Biochemist: The target is a Big-1 domain-containing protein from Gammaproteobacteria, possibly just one domain of it: MLVFKVLNADGSPVKKAKVTVAVTNGGTATALTDRSGFVSSPITGGSHGKVIVNGTEAYEGSLVDLDEVILTA

The starting antibody Fv, numbered sequentially along each chain, is: VH: QVQLVQSGAEVVKPGASVKVSCKASGYTFTDYFIHWVRQAPGQGLEWIGSIIPKYGVTNYAQKFQGRATLTVDTSISTAYMELSRLRSDDTAVYYCTRRGGFLPEDYGVWGKGTTVTVSS VL: DIVMTQTPLSLSVTPGQPASISCKSSQSLLDNNGINRLSWYLQKPGQSPQSLIYKASNRASGVPDRFSGSGSGTDFTLKISRVEAEDVGVYYCGQDLRRRLTFGSGTKVEIK

This is the structural model for those sequences.
Amino acid sequence: MLVFKVLNADGSPVKKAKVTVAVTNGGTATALTDRSGFVSSPITGGSHGKVIVNGTEAYEGSLVDLDEVILTA
Amino acid sequence: QVQLVQSGAEVVKPGASVKVSCKASGYTFTDYFIHWVRQAPGQGLEWIGSIIPKYGVTNYAQKFQGRATLTVDTSISTAYMELSRLRSDDTAVYYCTRRGGFLPEDYGVWGKGTTVTVSS
Amino acid sequence: DIVMTQTPLSLSVTPGQPASISCKSSQSLLDNNGINRLSWYLQKPGQSPQSLIYKASNRASGVPDRFSGSGSGTDFTLKISRVEAEDVGVYYCGQDLRRRLTFGSGTKVEIK
């Protein structure tokens, strides 16, 4: 289980956003952020991938201990 | 008032385990991370691990992997750190600290520490 | 893990004079959003650590403006513009990338 926060550029949480995690050479999963910006993805078994928030790629890289994804303006 | 209230001092024998508690108040416990840090007498700060209370997701410093166990009981807003197979060099003050906020007031929430003394 | 190297190990400062503490990391502390995941802490004698600076340059709540943080990537500085008696203690830098926390060895600040 992969858990991280999704934040706006000012650091405030991005609530109820659609977050897709796509593991490199692996599966994808989509979940919504909560009121604190937390998202829990059931994706397991991958160490590298992309995070897509509301249809826009917001992160690519290591998923290991990923803590925060911050949206650019 | 945001607070982290830790359990009282412990004196334990080598080879035993200790479990330290950290009770949160004044905020929504499941919205933040909890980290555990220790400090041996006269030494610096040493990170043990962290937990995400909402999900029970943990990570540990390599030194403590297999010996430290972080848990939570969200019904009472309490985090726990258990350290097994204690040695004399585990004698330290153990702190919990809240992380994962973004406002100025979100930084600077530390417990007052729990002294664990390992002696034969 | 990311190694944090802090210099000097101790400072003896005349009251009212400035102080400067350096912190260098073995890897960049910039996250993928351009934010430096570097904090400064003060541990006064007999107390738990308290946060002074977060995200390299932001003062925590209640921290006087004589404390300032600067730097980016691997090189960071804490400055105290005018040291006061209440500033005595051990200063630590620490990083928190990927929910892993590592600290410098500390800088002891004393009044001369």

Structural biologist: All structures and changes in binding here are predicted, not measured.

Biochemist: The first candidate combines VH aspartate 31 to asparagine with VL arginine 99 to glutamate. Is it at least as good as the starting design?

Structural biologist: No, it is predicted to fall far short, with no reliable pose. VH Asp31 normally forms a salt bridge with the target's Arg35, while VL Arg99 rests against its Asp67. Removing one charge and reversing the other plausibly hurts at both sites.

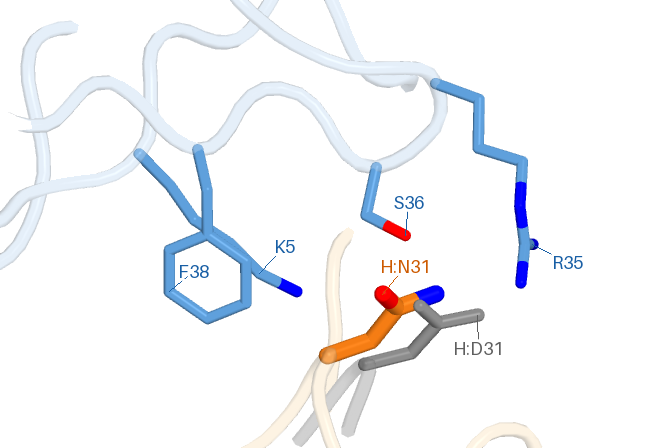
VH aspartate 31 to asparagine, overlaid on the earlier pose near target Lys5, Arg35 and Ser36, with the old side chain gray, the new orange and the target blue. In every panel, a dashed line is a polar contact in that particular model; the text counts only contacts that most of the models share.

Biochemist: What happens to binding with VL asparagine 33 to phenylalanine and VL arginine 98 to isoleucine?

Structural biologist: It probably deteriorates. Phe33 extends Asn33's contact with the target's Ile70 to Tyr59, Glu68 and Val69. But Ile98 only touches the target's Asp65, losing arginine's hydrogen bonds to Tyr59 and the backbone of Ser62 and Val64. That loss may outweigh the added packing.

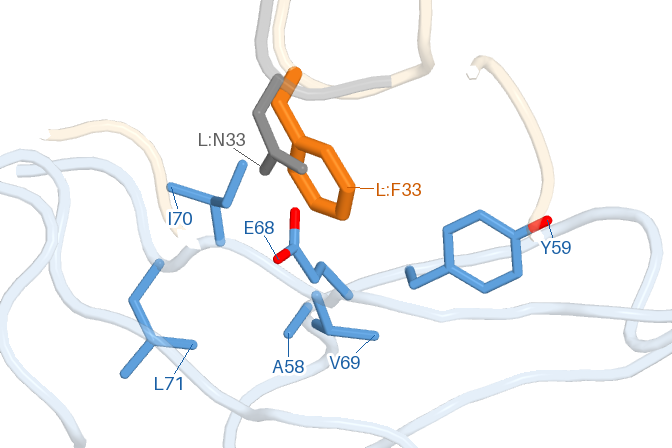
VL asparagine 33 to phenylalanine, with target Tyr59, Glu68, Val69 and Ile70.

Biochemist: Do VL asparagine 32 to aspartate and VL arginine 98 to glutamate make the antibody stick better?

Structural biologist: No, predicted binding is far worse, and the complex cannot be placed with confidence. Both original residues contact the target's Tyr59. The replacements bring negative charge toward a surface carrying Asp65 and Asp67, so repulsion is a reasonable suspect.

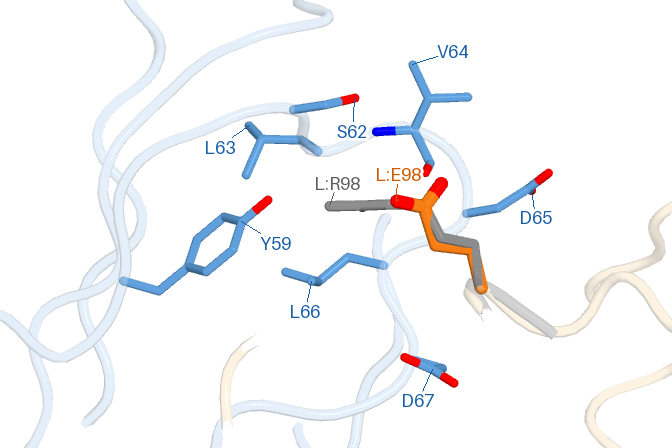
VL arginine 98 to glutamate, overlaid on the earlier pose near target Tyr59, Ser62, Val64 and Asp65.

Biochemist: Would you expect VH tyrosine 55 to tryptophan to destabilise the complex?

Structural biologist: No, stability likely stays about the same, so we keep tyrosine. In CDR-H2, either ring lies against the target's Met1, Val3, Phe38 and Ser40. This largely hydrophobic patch seems to accept a bigger aromatic without rewarding it.

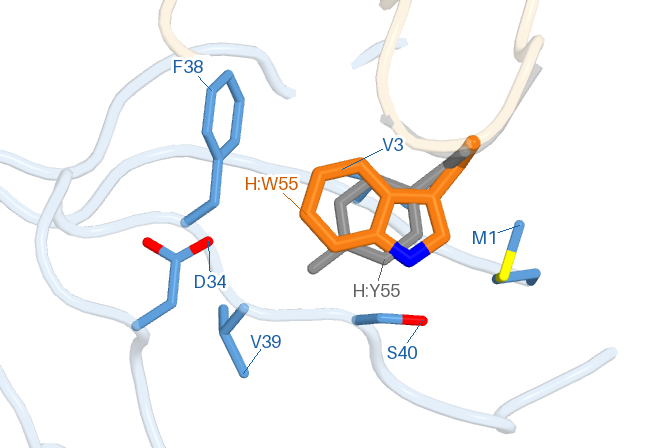
VH tyrosine 55 to tryptophan, with target Met1, Val3, Phe38 and Ser40.

Biochemist: Does VH tyrosine 55 to valine, with VL arginine 98 to glycine, hold its own against the starting design?

Structural biologist: No, it falls far below in the predictions and has no dependable pose. Valine is probably too short to cover the patch under Tyr55, and glycine has no side chain to supply Arg98's hydrogen bonds. Either could be responsible.

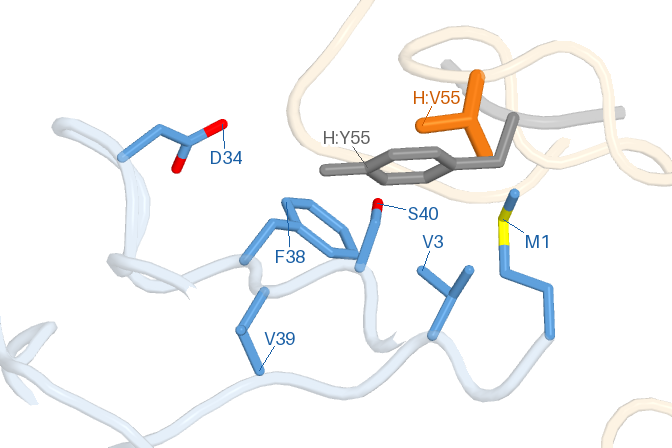
VH tyrosine 55 to valine, with target Met1, Val3, Phe38 and Ser40.

Biochemist: How does binding respond to VL asparagine 32 to aspartate alone?

Structural biologist: It probably weakens. Aspartate keeps the contact with the target's Tyr59 and adds hydrogen bonds to it and the Ser62 backbone, although VH Asp31 and Asn59 lose contacts elsewhere. The target's nearby Glu60 and Glu68 may make the charge costly. The drop is milder than with VL Glu98 included, suggesting that change does its own harm.

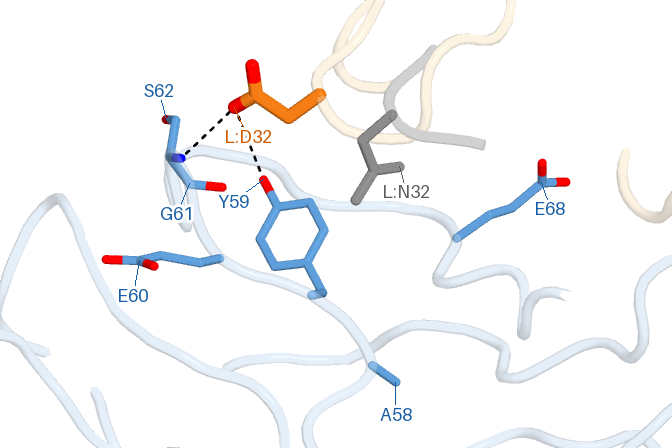
VL asparagine 32 to aspartate, with target Tyr59, Glu60, Ser62 and Glu68.

Biochemist: Is the grip any tighter with VH glycine 100 to tryptophan and VL isoleucine 35 to leucine?

Structural biologist: Yes, predicted binding improves, making this the best design so far, and both changes carry forward. In CDR-H3, Gly100 offers only a backbone hydrogen bond to the target's Lys5. Tryptophan instead lies against Lys5, Pro13 and Ser36 and hydrogen-bonds to the Gly11 backbone. VL Leu35 touches the target's Ile70 just as isoleucine does. The ring's added surface is the likelier cause, though neither change is isolated.

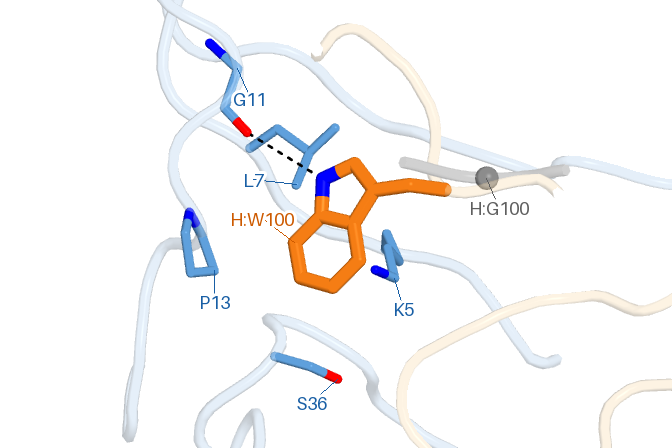
VH glycine 100 to tryptophan, with target Lys5, Gly11, Pro13 and Ser36.

Biochemist: Would VH arginine 99 to asparagine make that complex less stable?

Structural biologist: Yes, it is likely destabilised. Neither residue makes a lasting contact with the target, so contacts don't explain it. Arginine may help through longer-range attraction to the target's Asp67 and Glu68, or by shaping CDR-H3.

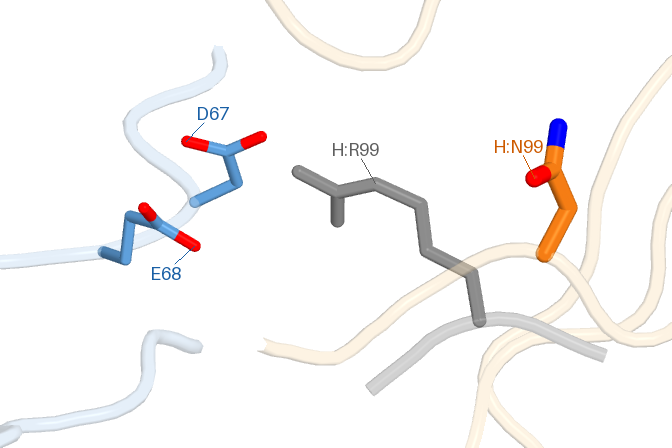
VH arginine 99 to asparagine, with target Asp67 and Glu68.

Biochemist: Can VH tyrosine 32 to methionine, plus VL arginine 100 to phenylalanine, match the best design so far?

Structural biologist: No, it is predicted to fall short. Before and after, VH position 32 only grazes the target's Phe38, and VL position 100 its Asp65. VL Leu35 slips off the target's Ile70, and a positive charge near Asp65 disappears, but the cause is unclear.

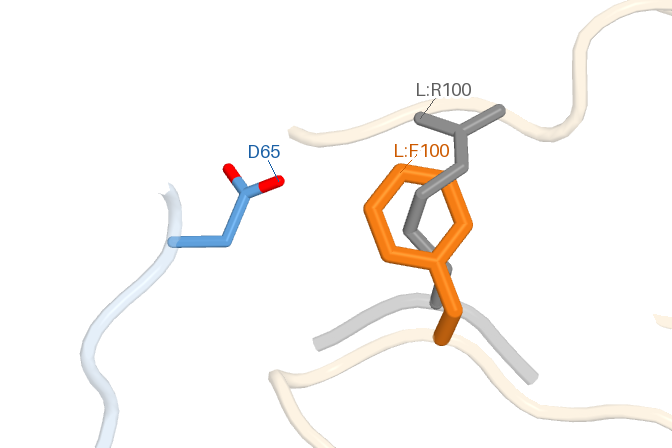
VL arginine 100 to phenylalanine, with target Asp65.

Biochemist: What does VH tyrosine 55 to leucine do to binding?

Structural biologist: It probably deteriorates sharply, and no convincing pose emerges. This single change suggests that hydrophobicity alone is insufficient over the target's Met1, Val3 and Phe38. Since tryptophan is tolerated, the patch seems to need a broad, flat ring.

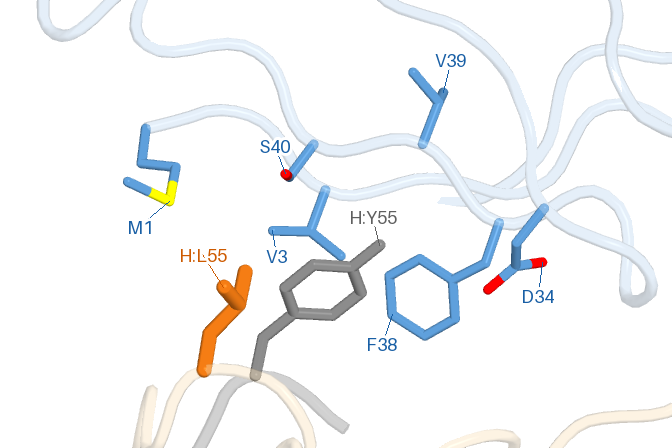
VH tyrosine 55 to leucine, with target Met1, Val3, Phe38 and Ser40.

Biochemist: Do VH phenylalanine 33 to tryptophan and VH tyrosine 55 to aspartate strengthen binding?

Structural biologist: No, they are predicted to make it far worse, leaving the pose uncertain. Both original rings meet the target's Phe38. Aspartate would put a small, charged group on that hydrophobic patch, near the target's Asp34. That could suffice, so Trp33 cannot be judged separately.

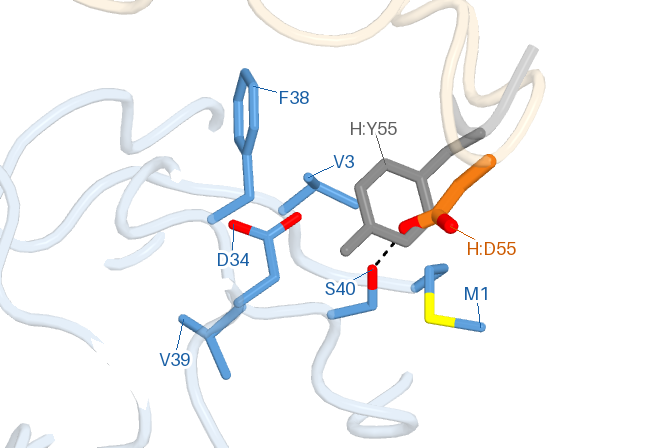
VH tyrosine 55 to aspartate, with target Val3, Asp34 and Phe38.

Biochemist: Would VH aspartate 31 to asparagine, by itself, destabilise the complex?

Structural biologist: Yes, it likely does. Asparagine preserves the backbone hydrogen bond to the target's Lys5 and the contact with Ser36, but loses the salt bridge to Arg35. With the shape nearly unchanged, charge appears to be what matters.

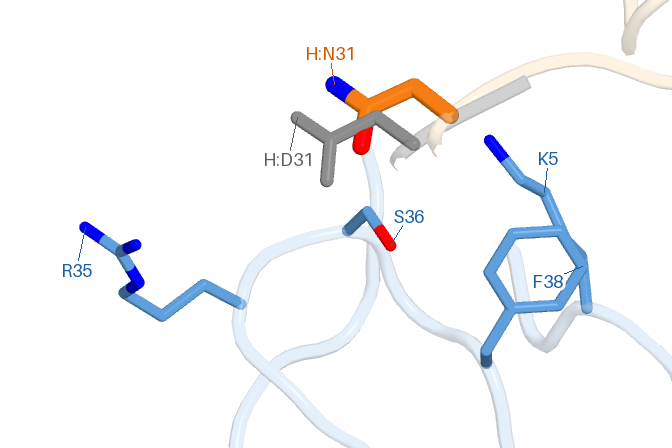
VH aspartate 31 to asparagine, with target Lys5, Arg35 and Ser36.

Biochemist: Does VH tyrosine 32 to tryptophan, with VL arginine 37 to tryptophan, reach the level of the best design so far?

Structural biologist: No, the prediction puts it far below, without a trustworthy pose. VH Tyr32 only brushes the target's Phe38, but VL Arg37 forms salt bridges with its Asp67 and Glu68. Tryptophan cannot replace those, and either bulky ring might crowd the interface.

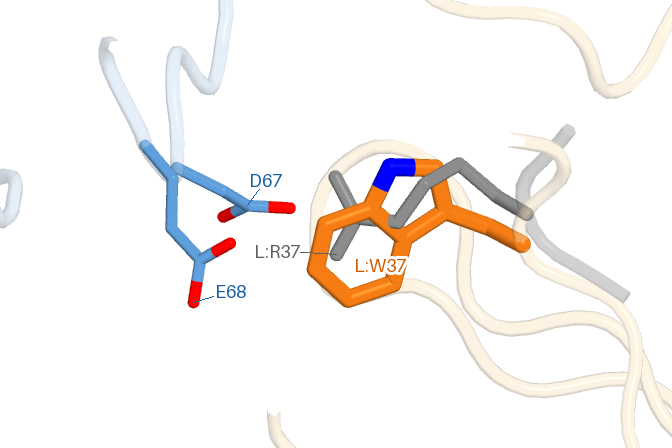
VL arginine 37 to tryptophan, with target Asp67 and Glu68.

Biochemist: What happens with just VL arginine 37 to asparagine?

Structural biologist: Binding probably deteriorates. The short, neutral side chain gives up the salt bridges to the target's Asp67 and Glu68 and makes no stable contact instead. VH Asp31 regains a hydrogen bond to the target's Ser36, apparently too little to compensate.

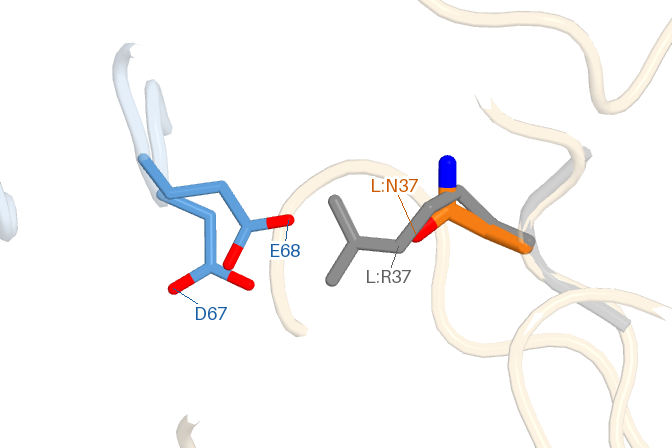
VL arginine 37 to asparagine, with target Asp67 and Glu68.

Biochemist: Do VH phenylalanine 102 to histidine and VL arginine 99 to lysine help the antibody stick?

Structural biologist: Yes, predicted binding improves, and both enter the best design so far. Phe102 rests on the target's Gly11, whereas histidine reaches Leu7, Glu68 and Ile70 and hydrogen-bonds to Glu68 and the Ala9 backbone. VL Lys99 keeps arginine's charge and contact with the target's Asp67, adding Asp65 and hydrogen bonds to the backbone of Val3 and Leu66. Both seem to find better polar partners, so neither gets sole credit.

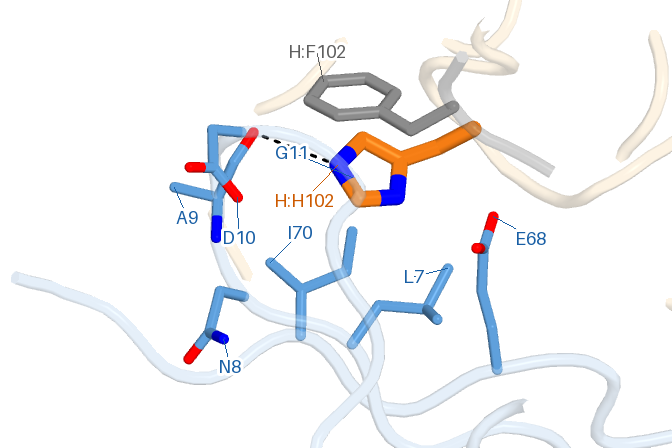
VH phenylalanine 102 to histidine, with target Leu7, Ala9, Gly11, Glu68 and Ile70.

Biochemist: Would you expect VL aspartate 31 to asparagine to loosen the complex?

Structural biologist: No, it is likely stabilised, and we keep the change. This CDR-L1 aspartate scarcely meets the target's Ile70, while asparagine hydrogen-bonds to its Glu68. Replacing a like charge with a hydrogen-bond donor plausibly turns repulsion into attraction. VL Arg98 also gains hydrogen bonds with the target's Val64 and Asp67.

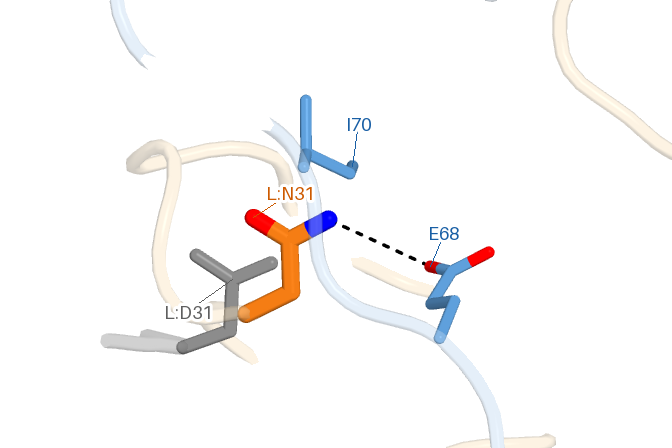
VL aspartate 31 to asparagine, with target Glu68 and Ile70.

Biochemist: Which design comes out best overall?

Structural biologist: That one, with a confidently modelled interface and predicted binding far better than at the start. It carries VH Trp100 and His102, and VL Asn31, Leu35 and Lys99. Its sequence is: VH: QVQLVQSGAEVVKPGASVKVSCKASGYTFTDYFIHWVRQAPGQGLEWIGSIIPKYGVTNYAQKFQGRATLTVDTSISTAYMELSRLRSDDTAVYYCTRRWGHLPEDYGVWGKGTTVTVSS VL: DIVMTQTPLSLSVTPGQPASISCKSSQSLLNNNGLNRLSWYLQKPGQSPQSLIYKASNRASGVPDRFSGSGSGTDFTLKISRVEAEDVGVYYCGQDLRKRLTFGSGTKVEIK

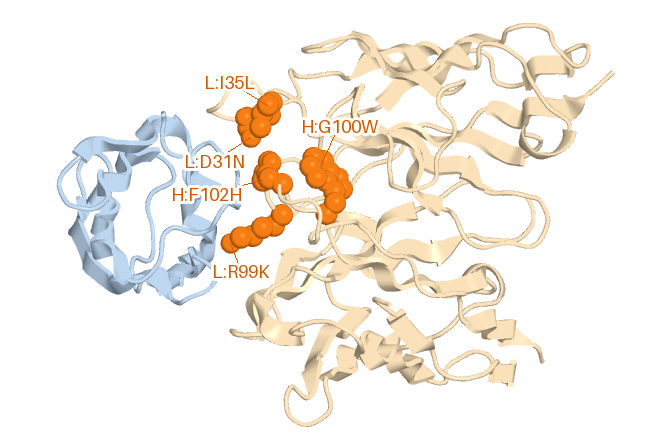
The whole final complex, with the target pale blue, the binder pale orange and side chains that differ from the start as orange spheres.

Biochemist: So what does this target want from a binder?

Structural biologist: The predictions favor a large aromatic at VH position 55, covering the target's Met1, Val3 and Phe38 alongside VH Phe33 and Ile52. They also favor an acid at VH position 31, opposite the target's Arg35.

Along the target's acidic stretch of Asp65, Asp67 and Glu68, they favor positive charges and hydrogen-bond donors: VL Arg37, Arg98, Lys99 and Asn31, with VH His102 and Arg99, which forms a salt bridge to Asp67 in the final model. VH Trp100 and VL Leu35 arrive in a successful pair, but neither is among the final model's main contacts, so their roles are less certain.

The things to avoid are non-aromatic replacements for VH Tyr55, neutralising VH Asp31 or VL Arg37, and placing acids near the target's acidic stretch. The same aspartate-to-asparagine change is predicted to hurt facing Arg35 and help facing Glu68, so each charge should be chosen for its partner on the target.